Biochemist: The target is cytidine deaminase from the Terrabacteria group: MSGHLDEALIAVAQRAREHAYAPYSGYAVGAAVRTRSGRVFTGCNVENASYGATVCAERVALWKAVSEGERDFEAIAVVTLNGGSPCGPCRQVMAEFAPDMRVIIADVHGNARVTTVRELLPDRFKPEDVMGEEM

The starting nanobody, numbered sequentially along its chain, is: EVQLVESGGGVVQPGGSLRLSCAASGSISNILLLLWYRQAAGIERELIATITSRGTTSYVDSVKGRFTISRDNSENTMYLQMNSLRAEDTGLYYCAAQKDDYDDDEMYWGQGTLVTVSS

A model of the two together, with the target as the first chain:
Amino acid sequence: MSGHLDEALIAVAQRAREHAYAPYSGYAVGAAVRTRSGRVFTGCNVENASYGATVCAERVALWKAVSEGERDFEAIAVVTLNGGSPCGPCRQVMAEFAPDMRVIIADVHGNARVTTVRELLPDRFKPEDVMGEEM
Amino acid sequence: EVQLVESGGGVVQPGGSLRLSCAASGSISNILLLLWYRQAAGIERELIATITSRGTTSYVDSVKGRFTISRDNSENTMYLQMNSLRAEDTGLYYCAAQKDDYDDDEMYWGQGTLVTVSS
């Protein structure tokens, strides 16, 4: 885990988790994404009674960064109670912008593992699949 | 608005030590991260150390064990203690601050302080 600035990113994500709005599941998630320029954007899950309108922490963080003009991402930390992996839609959103980004999956107890977006979503739905080009 | 001023750079022999300071002015009440970057000639600026508002630190491998980032909130100052300096540590060192996303997510930069490690 050391040597890739992971510790501070996890801590920031864990702080963001404290703002989660998860009355329906009770499962709070925090996320923090670091860009190539060094900026960090955070998010927490925001649930909705219409479950399809729920937004996960990872998407909040990434969409904030994209809305500020950032396109190059180095790492994202995701903090949950038990170290659960990102959900399918979050993997797809991460893959849209940063298939080689490091994904740090951590729990609230200091345990963490590192993977990549490509490993989490090895046969992803790609932009080429909707642009009508080969594939 | 936050203004950052670095000091403490200089010329030092390999194996020596330097302590850089980064004094902040203006409001830093909602700082997400305080950071040190370095830039060697002809190379892109590299983030090397970070510290959160609650004191969690992290480092790149090339400096871990040799450099220590710290902060003194009562003086609005961050430090980088650099030990066991090597020629490859030569460069401009910048402090930076990122405010909390909730209030303001802009990056604030110091002017840089030069560290030269010469044999």

Structural biologist: Every structure and binding change we discuss is a computational prediction, not an experimental observation.

Biochemist: What does glycine in place of Asp105, in the nanobody's CDR3, do?

Structural biologist: It is predicted to boost binding greatly. Asp105 forms a salt bridge with the target's Arg39 but also lies near its negatively charged Glu68. Glycine holds Arg39 through a backbone hydrogen bond instead, so it probably removes the repulsion without giving up that partner. This design becomes the parent sequence.

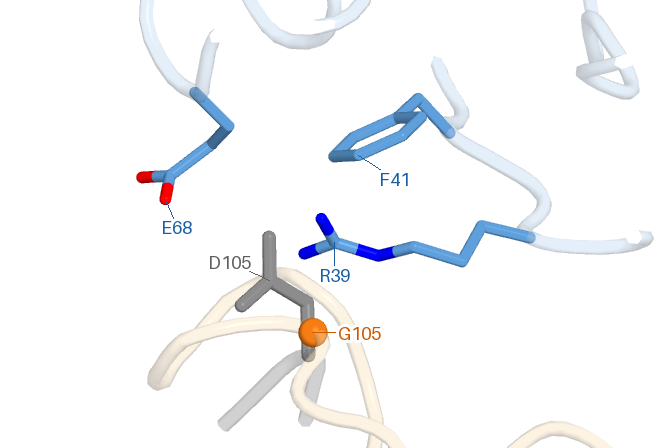
Glycine (orange) in place of Asp105 (gray), with target residues Arg39, Phe41 and Glu68 in blue. Here and below, any dashes link polar atoms that lie close in one sampled model; some don't hold up in repeat predictions, and the text doesn't count them.

Biochemist: How about tryptophan in place of Leu32, in CDR1?

Structural biologist: That design falls far short of the parent sequence in silico. Leu32 rests against the target's Val12 and Val40, a hydrophobic patch spanning a helix and a strand. Tryptophan may be the wrong shape for it, though no reliable binding arrangement emerges to show this.

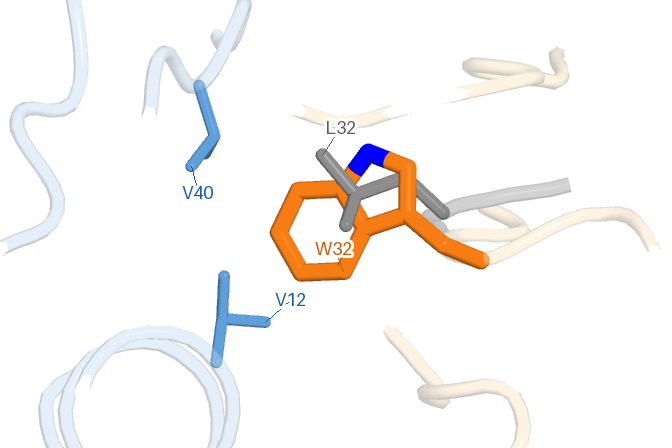
Tryptophan in place of Leu32, overlaid on the parent's pose beside target Val12 and Val40.

Biochemist: And methionine in place of Gln98, in CDR3?

Structural biologist: It is expected to hurt badly. Gln98 lies against the target's Arg39 and Val40 and hydrogen-bonds to the Val40 backbone. Methionine has similar reach but lacks the amide, so losing that bond is a plausible cause. Its own placement is uncertain.

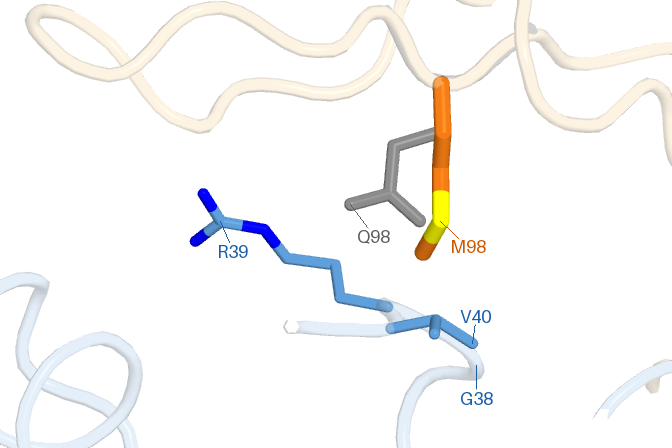
Methionine in place of Gln98, overlaid on the parent's pose near target Gly38, Arg39 and Val40.

Biochemist: What happens with methionine in place of Asp104, in the same loop?

Structural biologist: The design is predicted to bind much worse. Asp104 only grazes the target's Arg39 and Glu68, and the variant cannot be positioned with confidence, so the contacts leave this loss unexplained.

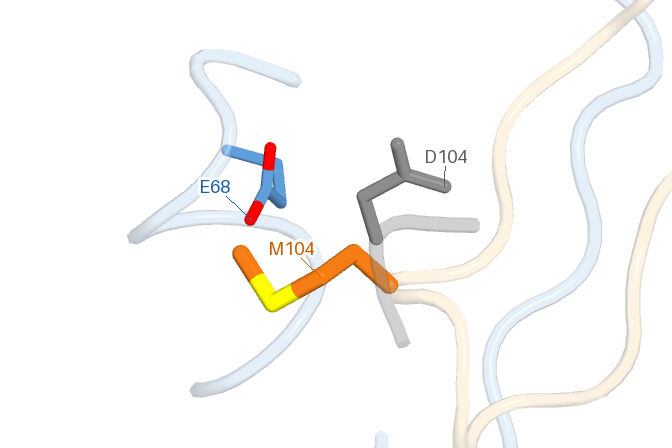
Methionine in place of Asp104, shown with target Glu68.

Biochemist: Back in CDR1, what about isoleucine in place of Leu32?

Structural biologist: That is predicted to destabilize the complex severely. No dependable geometry replaces leucine's fit against target Val12 and Val40. Isoleucine is the same size but branches closer to the backbone. Together with tryptophan, it suggests that this site needs a particular shape as well as hydrophobicity.

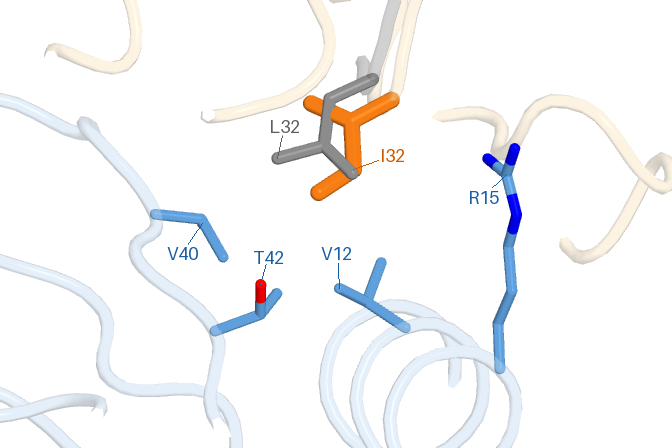
Isoleucine in place of Leu32, with target Val12, Arg15, Val40 and Thr42.

Biochemist: Suppose we have histidine in place of Arg54, in CDR2, and arginine in place of Tyr102, in CDR3?

Structural biologist: The pair outperforms the parent sequence in silico, and both mutations carry forward. Arg54 forms a salt bridge with target Glu18 but presses against the like-charged Arg15. Histidine, usually neutral, gives up the bridge, stays against Arg15 and hydrogen-bonds to it. Tyr102's hydrogen bond to target His19 dwindles to a faint contact with arginine. Elsewhere, the binder's Asp101 gains contact with target Thr42, while binder Ser53 loses its hydrogen bond to Arg15. Relief of repulsion may contribute, but neither mutation can be credited alone.

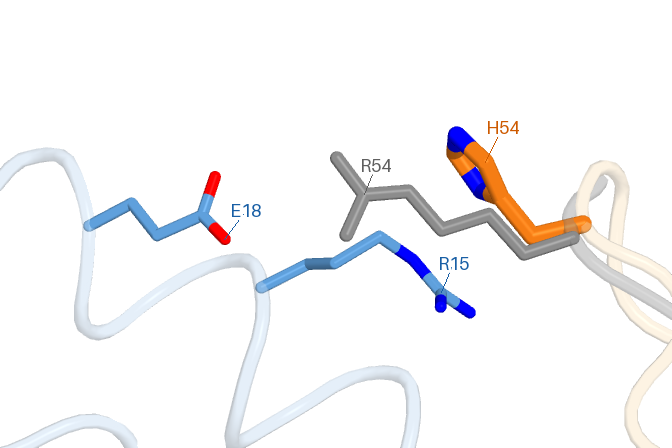
Histidine in place of Arg54, with target Arg15 and Glu18.

Biochemist: What of isoleucine in place of His54 with threonine in place of Ser58, both in CDR2?

Structural biologist: Together they are predicted to diminish binding sharply. Isoleucine cannot reproduce histidine's hydrogen bond to target Arg15, and threonine adds a methyl where Ser58 already meets target Leu5, Glu7 and Ala8. Either could be responsible, and the modelled complex is too uncertain to say.

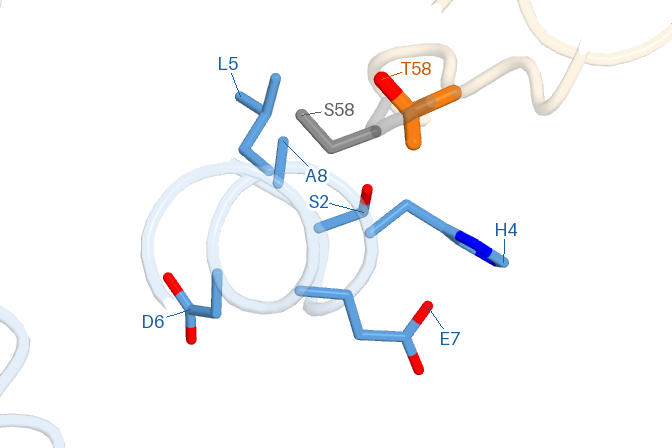
Threonine in place of Ser58, with target residues including Leu5, Glu7 and Ala8.

Biochemist: How does glycine in place of Asp104 fare?

Structural biologist: It is expected to help, and it joins the parent sequence. The backbone hydrogen bond to target Arg39 is present before and after, so the contacts show no obvious gain. Dropping the side chain may let CDR3 bend more comfortably, and it removes a negative charge from the neighborhood of target Glu68.

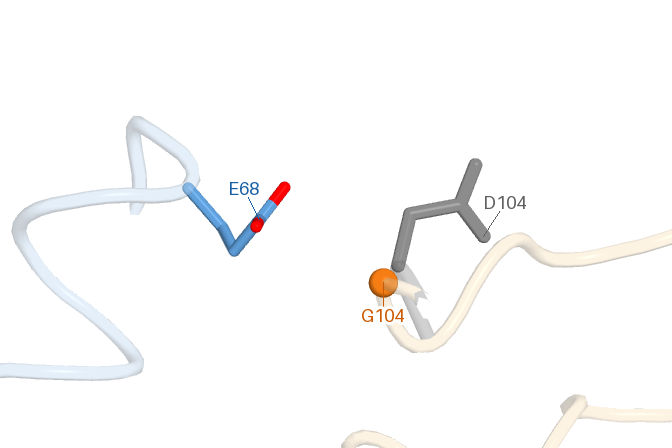
Glycine in place of Asp104, shown with target Glu68.

Biochemist: And isoleucine in place of Asp101, also in CDR3?

Structural biologist: It underperforms by a wide margin in silico. Asp101 nestles against the target's Phe41, Thr42 and Lys64, hydrogen-bonding to both the backbone and side chain of Thr42 and forming a salt bridge with that lysine. Isoleucine keeps only the Phe41 contact, which apparently cannot make up for the polar network.

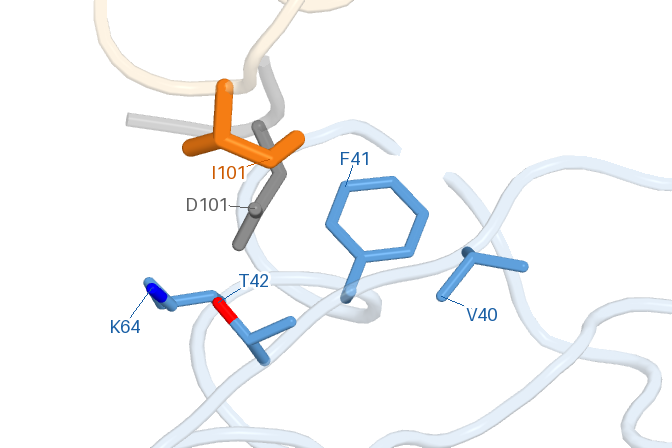
Isoleucine in place of Asp101, with target Val40, Phe41, Thr42 and Lys64.

Biochemist: What does serine in place of Thr56 do in CDR2?

Structural biologist: That design is predicted to bind worse. Thr56 sits against Glu7 and Ala11 on the target's helix, whereas serine only brushes Ala8 and Ala11. The hydroxyl remains, so the missing methyl probably supplies useful packing.

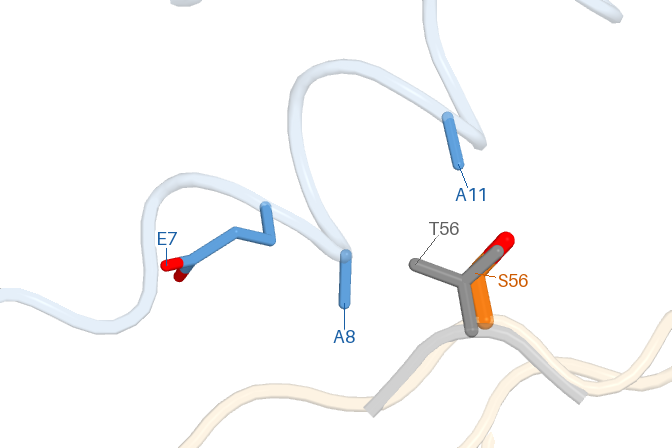
Serine in place of Thr56, with target Glu7, Ala8 and Ala11.

Biochemist: And isoleucine in place of Thr50, in the same CDR?

Structural biologist: Predicted binding is essentially unchanged. Thr50 hardly reaches target Ala8, while isoleucine contacts both Leu5 and Ala8, and the binder's Ser58 gains a hydrogen bond to the Leu5 backbone. The added contacts bring no evident benefit, so the parent sequence keeps threonine.

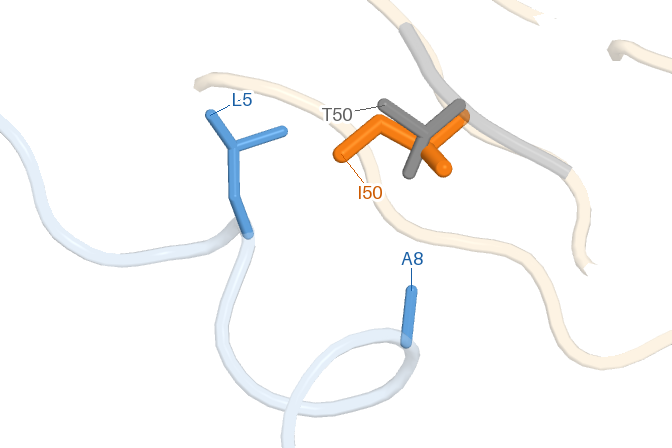
Isoleucine in place of Thr50, with target Leu5 and Ala8.

Biochemist: What about serine in place of Gly104?

Structural biologist: It is predicted to diminish binding. The backbone hydrogen bond to target Arg39 survives, but the binder's Asp101 no longer lies snugly against target Lys64. Even a small side chain here may shift the loop enough to disturb a nearby contact.

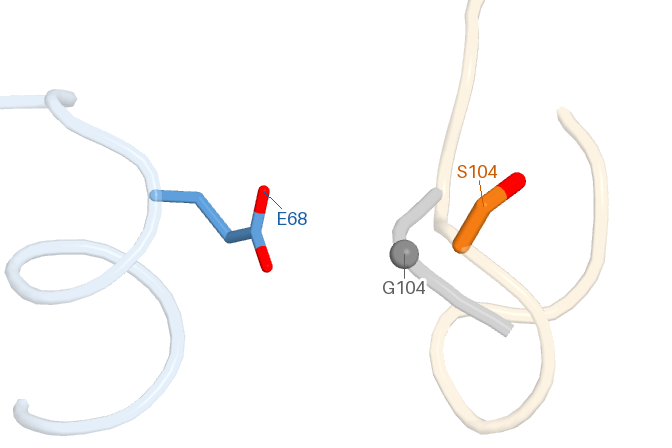
Serine in place of Gly104, shown with target Glu68.

Biochemist: Take tryptophan in place of Thr52, in CDR2, with glutamate in place of Gly104. What then?

Structural biologist: The combination is expected to hurt greatly. In the parent sequence, Thr52 meets target Ala8 and the Gly104 backbone bonds to target Arg39, but the variant has no trustworthy bound structure. Tryptophan could crowd the helix, and glutamate returns bulk and negative charge to CDR3. Their effects cannot be separated.

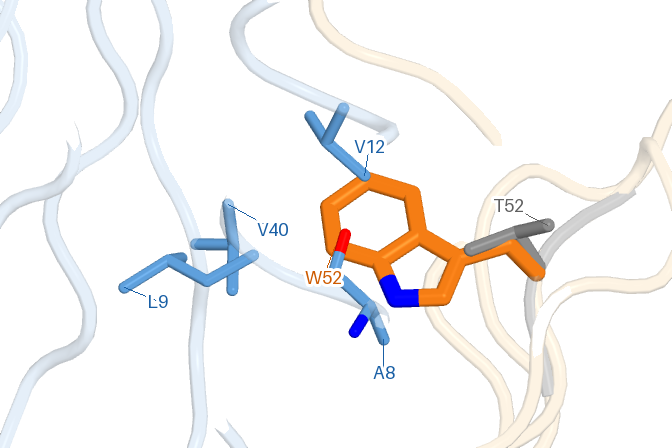
Tryptophan in place of Thr52, overlaid on the parent's pose near target Ala8, Leu9, Val12 and Val40.

Biochemist: How about isoleucine in place of Thr56 and tyrosine in place of Arg102?

Structural biologist: This design underperforms heavily in silico. Isoleucine retains threonine's contacts with target Glu7 and Ala11. Position 102 stays peripheral, skimming target Thr42 and Lys64 instead of His19 and Lys64. The binder's Tyr59 gains a hydrogen bond to target Leu5, backbone to backbone, but binder Asp101 loses its packing against Thr42 and Lys64. That loss may matter more, though neither mutation can be singled out.

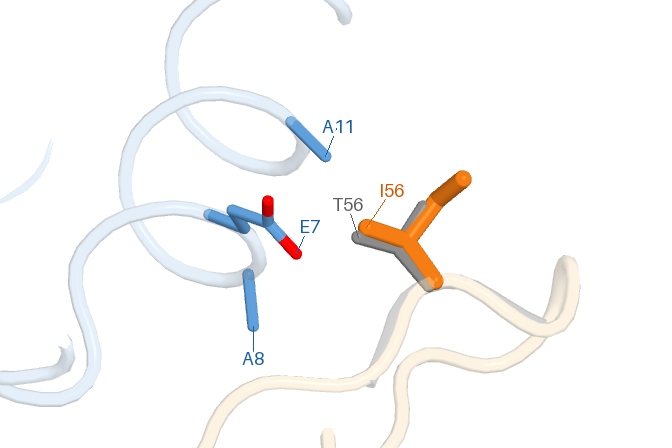
Isoleucine in place of Thr56, with target Glu7, Ala8 and Ala11.

Biochemist: And asparagine in place of both Thr52 and Asp101?

Structural biologist: That is predicted to destabilize the complex greatly. One mutation alters the residue facing target Ala8, and the other removes the charge paired with target Lys64. With no credible arrangement for the variant, this design alone cannot tell us which matters.

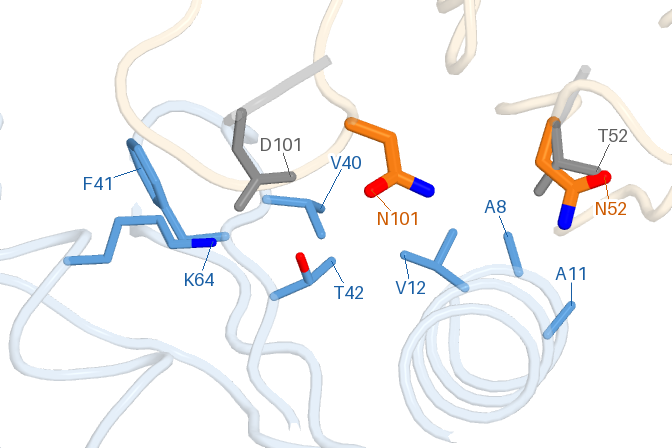
Asparagine in place of Thr52 and Asp101, overlaid on the parent's pose with target residues including Ala8, Thr42 and Lys64.

Biochemist: What follows from asparagine in place of Thr57, in CDR2, plus tryptophan in place of Asp101?

Structural biologist: The design is predicted to bind far worse. Position 57 is marginal either way, going from light contact with target Glu7 and Ala8 to Glu7 alone. Tryptophan touches target Phe41 and hydrogen-bonds to the Val40 backbone, but forfeits aspartate's bonds to Thr42 and Lys64. That loss echoes isoleucine at 101, although both mutations could contribute here.

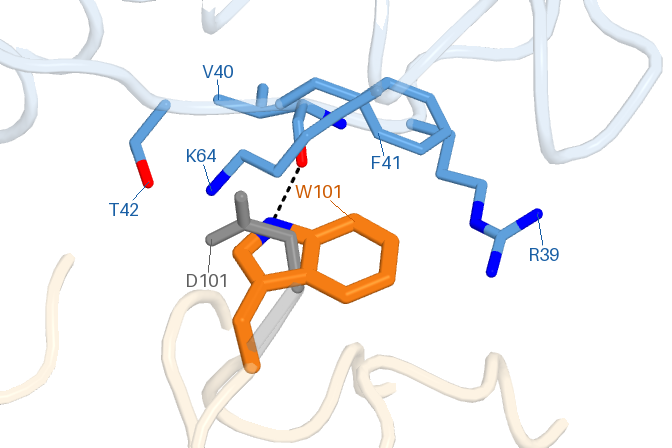
Tryptophan in place of Asp101, with target Arg39, Val40, Phe41, Thr42 and Lys64.

Biochemist: What about isoleucine in place of both Gln98 and Asp101?

Structural biologist: It is predicted to diminish binding drastically. The variant's placement is unresolved, but neither new side chain can make the parent's hydrogen bonds to the target strand at Val40 and Thr42. Isoleucine at 101 is already very costly alone, so the share due to position 98 is unclear.

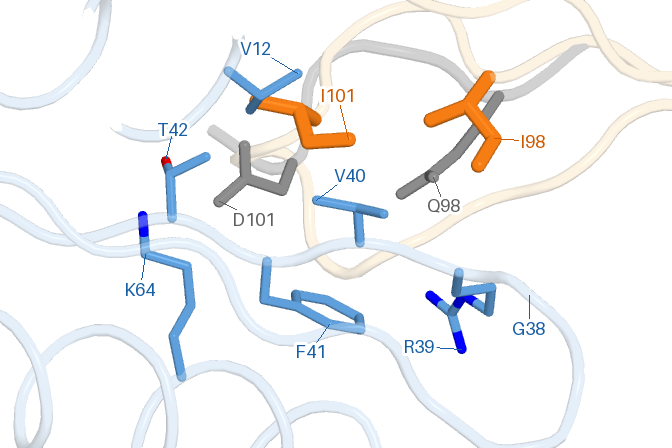
Isoleucine in place of Gln98 and Asp101, overlaid on the parent's pose with target residues including Arg39, Val40, Thr42 and Lys64.

Biochemist: And asparagine in place of Asp101 by itself?

Structural biologist: It performs about the same in silico, so the parent sequence keeps aspartate. Asparagine preserves the contact with target Phe41 and the hydrogen bonds to Thr42, trades the Lys64 salt bridge for a hydrogen bond, and adds one to the Val40 backbone. Hydrogen bonding thus seems more important here than charge. It also points to asparagine at 52, alone or in combination, as the likely problem in the double asparagine design.

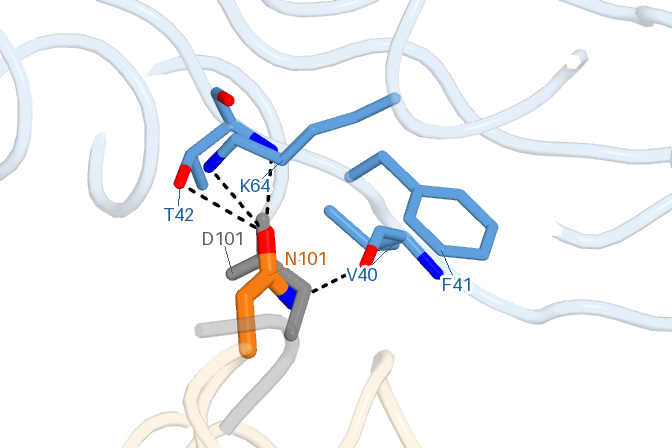
Asparagine in place of Asp101, with target Val40, Phe41, Thr42 and Lys64.

Biochemist: Which design comes out best overall?

Structural biologist: The one with histidine in place of Arg54, arginine in place of Tyr102, and glycine in place of both Asp104 and Asp105. It is predicted to bind far better than the starting nanobody, with a confidently modelled interface. Its sequence is: EVQLVESGGGVVQPGGSLRLSCAASGSISNILLLLWYRQAAGIERELIATITSHGTTSYVDSVKGRFTISRDNSENTMYLQMNSLRAEDTGLYYCAAQKDDRDGGEMYWGQGTLVTVSS

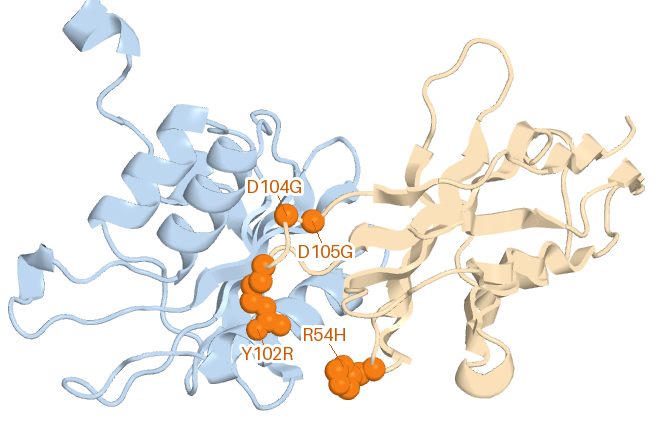
The whole final complex, with the target pale blue, the binder pale orange and the side chains that differ from the start as orange spheres.

Biochemist: So what does this target want from a binder?

Structural biologist: Along the target strand from Arg39 to Thr42, the predictions favor hydrogen-bonding side chains in CDR3: glutamine at 98, and aspartate or asparagine at 101, which also reaches target Lys64. They favor glycine at 104 and 105, where the binder's backbone engages Arg39, and leucine at 32 against target Val12 and Val40.

Along the target's helix, the preferred design uses the compact Thr52, Thr56 and Ser58, with His54 hydrogen-bonding to target Arg15, although histidine's benefit appears only alongside Arg102. The framework also takes part, with Leu47 and Val60 against target Leu5 and the binder's own Lys64 paired with target Glu7.

The predictions argue against hydrophobic replacements at 98 or 101, a bulkier or differently branched residue at 32, trimming Thr56, and side chains at 104. Like charges near target Glu68 or Arg15 are probably best avoided too, even when they offer a salt bridge to a neighboring residue.